Interviewer: Which surface does the binder cover on this target, the chemotaxis protein CheW2 from Paracoccaceae?

The target sequence is MSNIIDLKSAAMMTVVTMRLGRQMLAIPASALREILDPLPVTRVPTADRSVWGVINVRGAVVPVAELRFAFGIAEESRTEASKMLVVEVDLAGEPLVVAVAADAVLEVSELDRAAMEPLPPKGSSWPQSFVQGVFRTRKGLLLLPHLSNIFAAQASAAGVAVA

The starting minibinder is SSRLEEMFRELEEASEAADRGEFGSLEERVKKALEILEKYLGPDSPETKSVYRFFNMIYRAAKRRQ

Backbone model:
């Protein structure tokens, strides 16, 4: 009989694949509350070049975070493929609901957690703390982010004046 | 106009004021954002808990660095 660790490592995980620039990211379906067409973002008076703002989701005020800056990905013009994903993550033991922009939402798929690989050290300058791992797909690497780590780091960076 | 529309307008106006240099520090800018949120939503508002919490994280970070 396999131990519990082996059984959990073979467990399938449902994800939604989003695209930012050339990068594909996997968002666990368990963290995803909804996918929306882009909503108007109201800026807040924060640091220069901050993309943090707020949106109105049917009367709820939801903060917006820009994942592309965490990964050094350039902005793209909005298209009809553009989406916003409302995600819920655990941060410091409490749920946090944040919206993120995506250049596209590509598919829903099942990933085998046992096939997850560490972030390759070459070809990326991303902090290891921002990435849980990667999956190889026919279309390239699919990155599984640490959303709570990214949001916490971006909140800290937004508190620092930038040139 | 609705309460939320008015709040969003004040946030946009504050952002424009910040662009003109009307706030001296990031701490003052984030404090203004929190003041606007508290004015319209109150500290006990369940529907905006995440946005209030998120900006408090930014404010605390700005205070530690200044």
């Amino acid at each position: 009989m396999s131990n519990i660790i082996d059984l959990k490592s073979a467990a399938m995980m449902t994800v939604v694949t989003m695209r930012l620039g050339r990068q594909m990211l996997a968002i666990p379906a368990s963290a995803l509350r909804e996918i929306l067409d882009p909503l108007p973002v109201t800026r807040v008076p924060t640091a220069d070049r901050s993309v943090w703002g707020v949106i109105n989701v049917r009367g709820a005020v939801v903060p917006v975070a820009e994942l592309r800056f965490a990964f050094g990905i350039a902005e793209e013009s909005r298209t009809e493929a553009s989406k916003m994903l409302v995600v819920e993550v655990d941060l410091a033991g409490e749920p946090l609901v944040v919206a993120v922009a995506a250049d596209a939402v590509l598919e829903v798929s099942e990933l085998d957690r046992a096939a997850m690989e560490p972030l390759p050290p070459k070809g990326s300058s991303w902090p290891q703390s921002f990435v849980q791992g990667v999956f190889r797909t026919r279309k390239g690497l699919l990155l599984l982010p640490h959303l709570s780590n990214i949001f916490a780091a971006q909140a800290s960076a937004a508190g620092v004046a930038v040139a | 106009s609705s309460r939320l529309e008015e709040m969003f307008r004040e946030l946009e106006e504050a952002s424009e004021a910040a662009d003109r240099g009307e706030f001296g520090s990031l701490e003052e800018r984030v404090k203004k954002a929190l003041e606007i949120l508290e004015k319209y939503l109150g500290p006990d508002s369940p529907e905006t808990k995440s946005v209030y919490r998120f900006f408090n994280m930014i404010y605390r970070a700005a205070k530690r660095r200044q």

Designer: Its three helices cover a largely hydrophobic surface: the target's T42–A47 loop, strands around V54, V61 and V97, and the C-terminal helix and tail. All structures and binding effects here are computed predictions, not experimental findings.

Interviewer: What does S15A do in the binder's first helix?

Designer: It ranks higher and becomes the baseline. Serine hydrogen-bonds to the target backbone at R43 and V44, whereas alanine simply rests against both. A small nonpolar group, which also suits a helix, apparently outweighs those bonds.

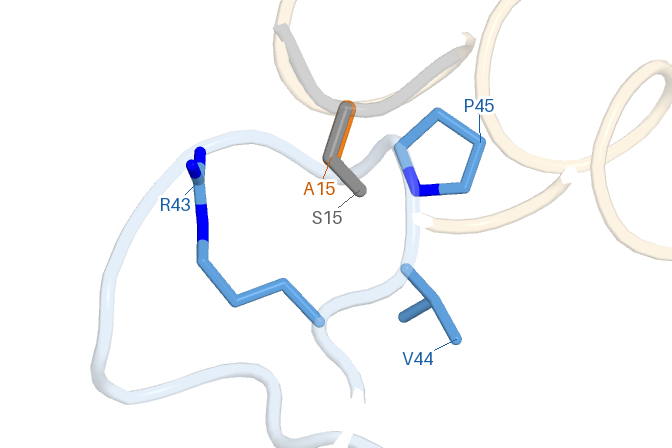
S15A beside R43, V44 and P45, with the old side chain gray, the new one orange and target residues blue. The close-ups each come from a single predicted structure, whose polar contacts are dashed; the text follows the consensus of the predictions, so the two can differ.

Interviewer: And I58F, in the third helix?

Designer: The calculation disfavors it. Phenylalanine keeps isoleucine's contacts with target A155 and A158 and adds W52, but binder E47 loses target V62. The ring may be too bulky here.

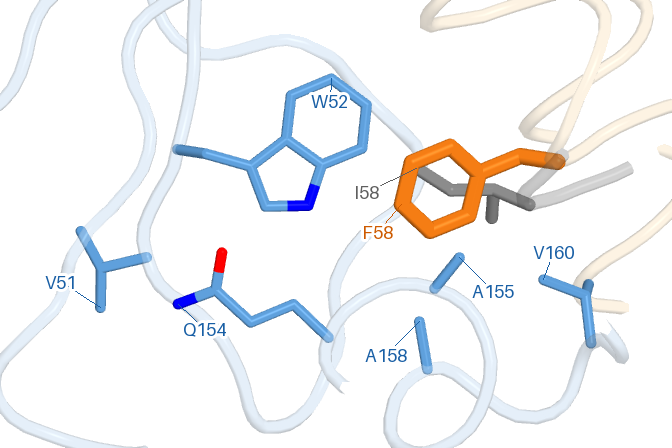
I58F with target W52, A155 and A158.

Interviewer: How does A33W fare in the second helix?

Designer: It ranks far lower. Alanine touches target P45; tryptophan also reaches R43, V44 and V54 and bonds to the R43 backbone. Binder L11, A14 and A15 lose contacts with that loop, suggesting that the ring crowds out the first helix.

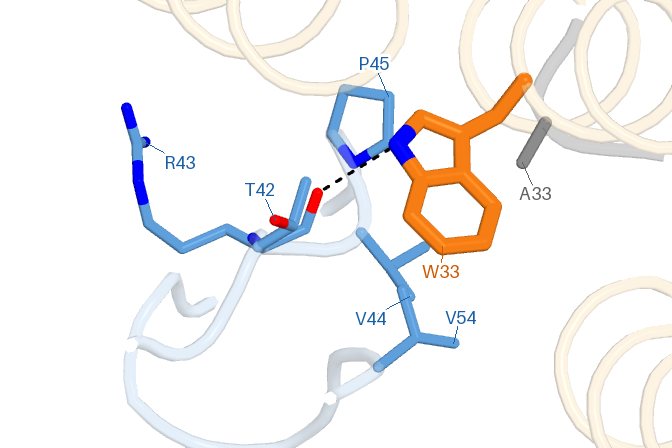
A33W with target R43, V44, P45 and V54.

Interviewer: What about R65I, near the binder's end?

Designer: It is strongly disfavored. Arginine only grazes target S156, A157 and A161, while isoleucine settles against G159 and V160, and binder F8 loses target I55. These contacts don't readily explain so large a drop.

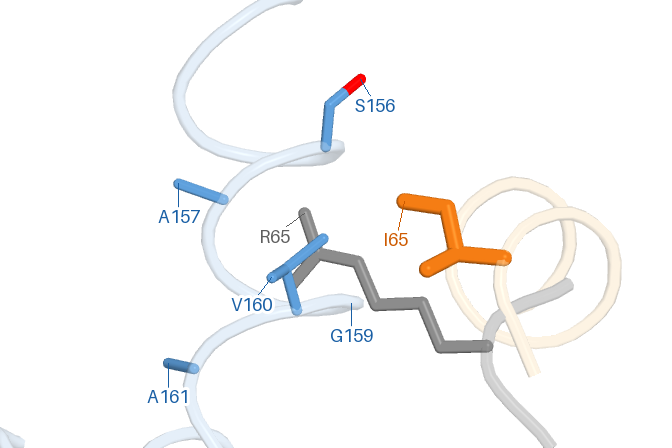
R65I with target S156, A157, G159 and V160.

Interviewer: Suppose the third helix takes E47R and F55L together?

Designer: That mutant ranks far lower, and its placement is too uncertain to assign contacts. In the baseline, E47 forms a salt bridge with target R33 and F55 lies against target V44 and V54. Charge repulsion or lost hydrophobic bulk could each be responsible.

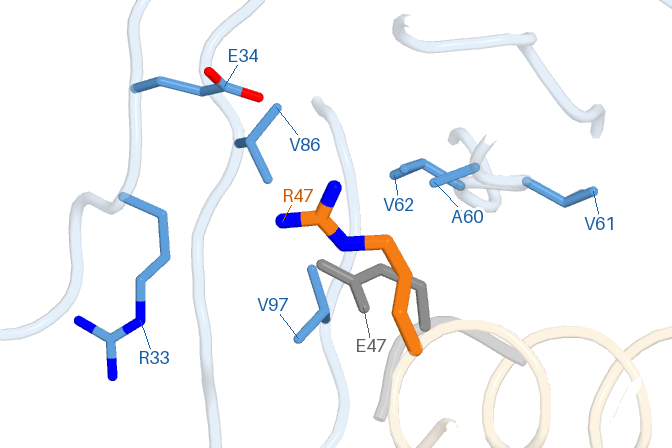
E47R with target R33, A60, V62 and V97.

Interviewer: What happens with L41Y and S50N?

Designer: The pair is favored and joins A15 in the baseline. Leucine touches target V61, whereas tyrosine hydrogen-bonds to the backbone of G59 and V61. Asparagine keeps serine's bond to the target V97 backbone but leaves L96. Satisfying exposed backbone plausibly helps, though the binder also shifts and neither substitution can take the credit alone.

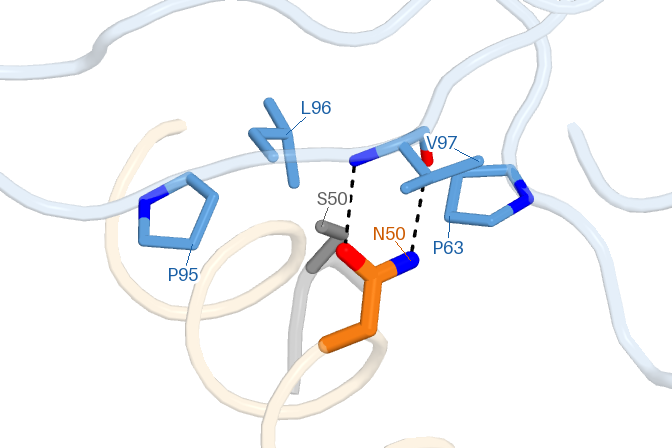
S50N with target P95, L96 and V97.

Interviewer: How about F54Y, in the third helix?

Designer: It ranks lower. The ring stays against target W52 and P63, and tyrosine adds hydrogen bonds to the backbone of G53 and V64. Perhaps burying a hydroxyl there costs more than those bonds return.

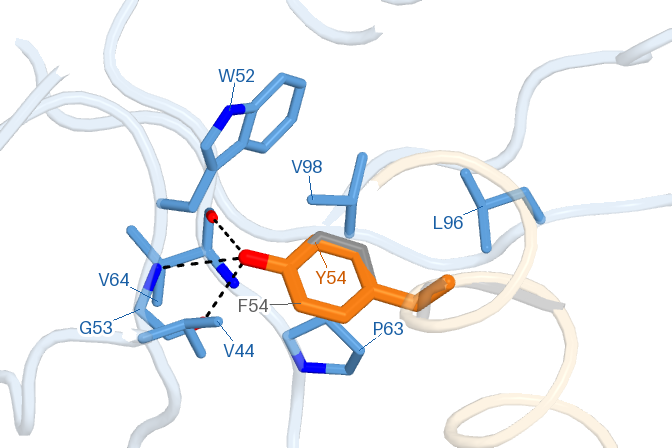
F54Y with target W52, G53, P63 and V64.

Interviewer: And L11Y, in the first helix?

Designer: The ranking is about the same, so leucine stays. It only brushes target T42, R43 and V54, while tyrosine lies against V44 and P45. The binder moves and its M7 and L37 lose target V61, so gains and losses may cancel.

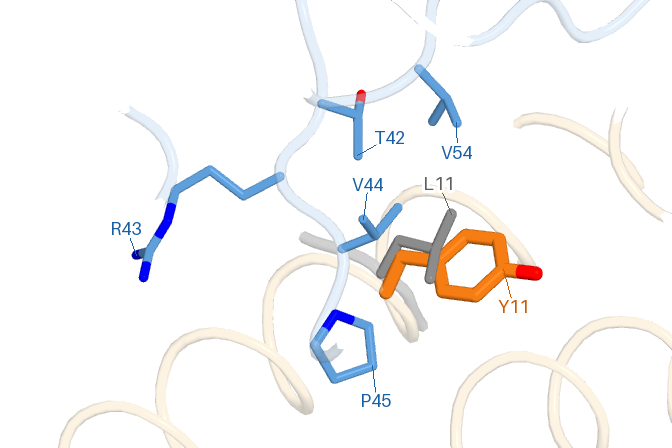
L11Y with target T42, R43, V44 and P45.

Interviewer: What does the calculation make of I58D?

Designer: It strongly disfavors it. Isoleucine now sits against target W52, whereas aspartate hardly reaches even V160. The binder shifts and its M57 loses W52 too. A charged group probably suits this hydrophobic spot poorly.

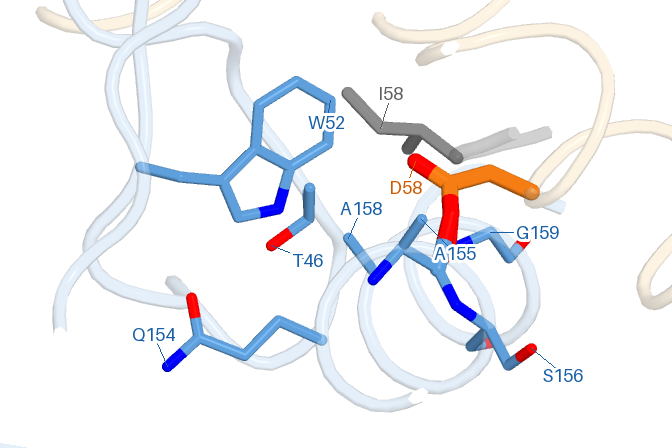
I58D with target T46, W52 and A155.

Interviewer: Where does N50R land?

Designer: Far lower. Asparagine's hydrogen bond to the target V97 backbone disappears, and arginine merely skims A60 and V61 as the binder moves. It seems too long to make a bond that both serine and asparagine manage.

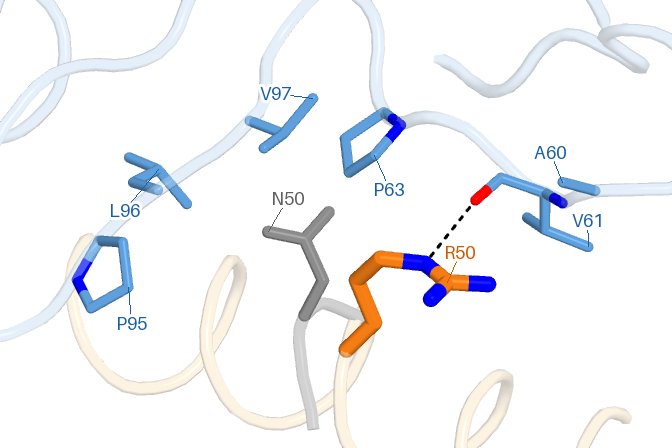
N50R with target A60, V61 and V97.

Interviewer: What comes of A18G with I58T?

Designer: This mutant is heavily disfavored. In the first helix, glycine loses alanine's faint touch on target P45. Threonine trades target W52 for V44 and T46 in a shifted complex. Glycine may loosen the helix and threonine offers less hydrophobic surface, but their effects can't be separated.

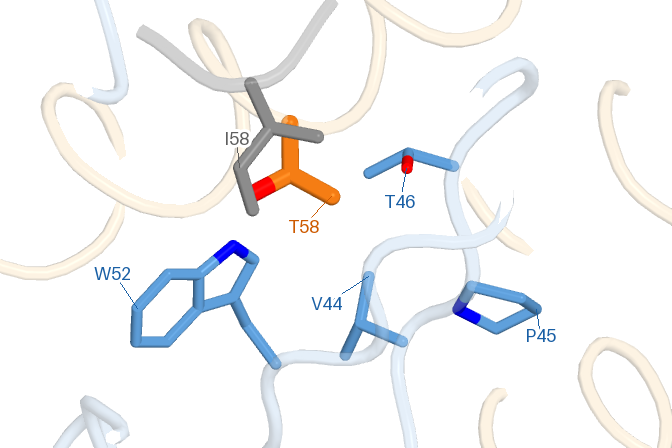
I58T with target V44, T46 and W52, the old binder laid onto the new pose.

Interviewer: And L11Y combined with F23Y?

Designer: The calculation is essentially indifferent, and the baseline stands. Y11 again reaches target V44 and P45. In the second helix, Y23 gives up phenylalanine's contact with target A47. Since L11Y alone is neutral too, that contact appears dispensable.

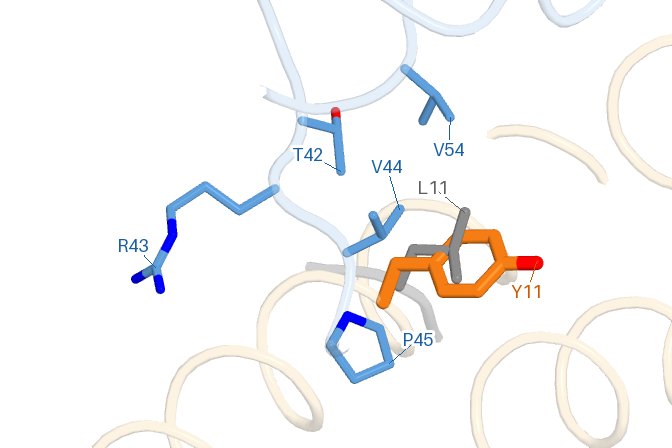
L11Y with target V44, P45 and V54.

Interviewer: What about E27L, also in the second helix?

Designer: It ranks about level and isn't kept. Glutamate and leucine both touch V162 in the target's tail, so this contact seems to need neither a charge nor extra hydrophobicity.

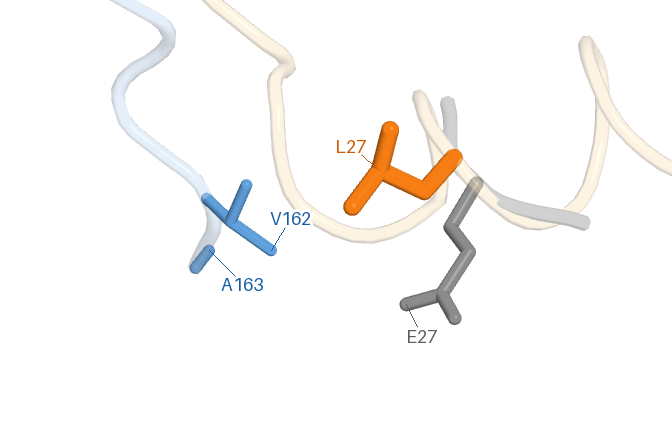
E27L with target V162 and A163.

Interviewer: How do F23N and I58E do together?

Designer: They rank far lower. N23 loses target A47, and E58 leaves target W52, scarcely reaching A47. The binder shifts, pulling its L4 and F8 off target V61. The aspartate result makes the charge at 58 a likely cause, though N23 may contribute.

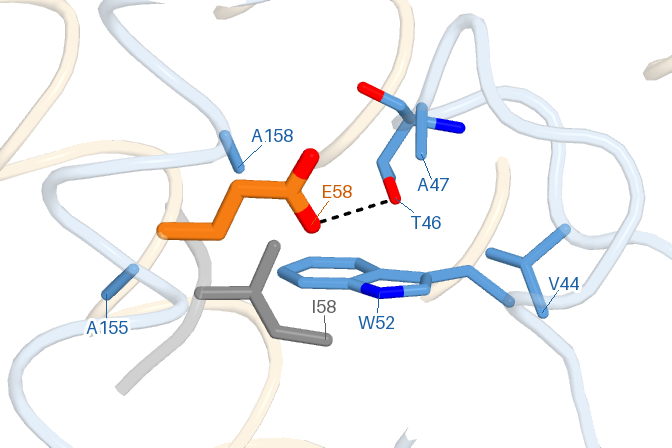
I58E with target T46, A47 and W52.

Interviewer: And the first-helix substitution E12R?

Designer: It makes no appreciable difference to the ranking, so glutamate remains. Glutamate rests against target T42 and arginine only brushes it. Tolerating a charge reversal suggests a peripheral position.

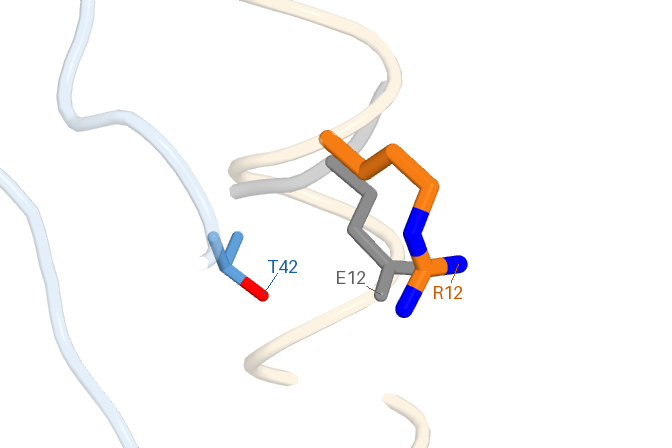
E12R with target T42.

Interviewer: What is the outcome for F54H plus R65N?

Designer: The calculation strongly disfavors them. Histidine keeps target W52 and P63 and adds L96 and V98, placing a polar ring among hydrophobic residues. Asparagine loses the hydrogen bond arginine now makes to the target S156 backbone, and the binder shifts. Either substitution could be at fault.

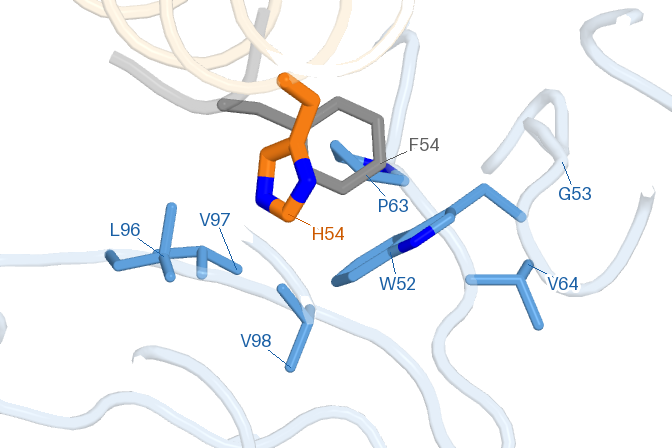
F54H with target W52, P63, L96 and V98.

Interviewer: And F54W with I58M?

Designer: That pair ranks far lower. Both keep target W52; tryptophan adds A65, L96, V98 and F151, and methionine adds A155. Yet the binder shifts, its L4 losing target V61 and its R53 losing target P95. The new shapes may pry the interface out of place, though neither is tried alone.

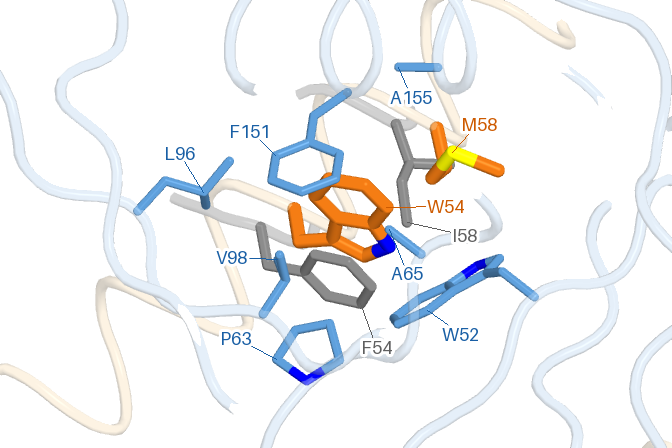
F54W and I58M with target W52, P63, F151 and A155.

Interviewer: Which design comes out best overall?

Designer: The one carrying S15A, L41Y and S50N. It ranks far higher than the start, with a confidently predicted interface.

Its sequence is SSRLEEMFRELEEAAEAADRGEFGSLEERVKKALEILEKYYGPDSPETKNVYRFFNMIYRAAKRRQ

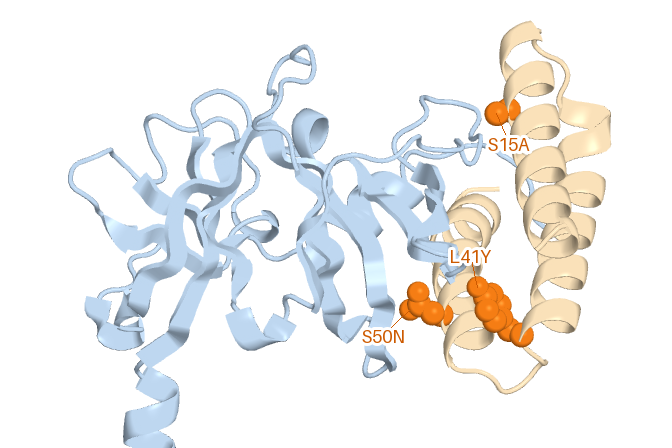
The final complex, with the target pale blue, the binder pale orange and side chains that differ from the start as orange spheres.

Interviewer: So what does this target want from a binder?

Designer: The predictions favor a hydrophobic center of well-fitted side chains: binder F54 against target W52 and P63, I58 against W52, and F55 against V44. Binder M57 joins them at W52, and L4, M7 and F8 cover target V61, although those positions are never varied.

Around that center, they favor alanine at binder positions 15 and 33, and the pairing of Y41 with N50 to bond to the target backbone at G59, V61 and V97. Binder E47 and R65 are best retained, while D19 and R53 supply salt bridges to target R43 and E94. Binder positions 11, 12, 23 and 27 appear more forgiving.

They argue against charge or an aromatic ring at 58, a hydroxyl on the ring at 54, tryptophan at 33 and arginine at 50. Above all, they favor fit over added contact, since several larger side chains touch more of the target and still rank lower.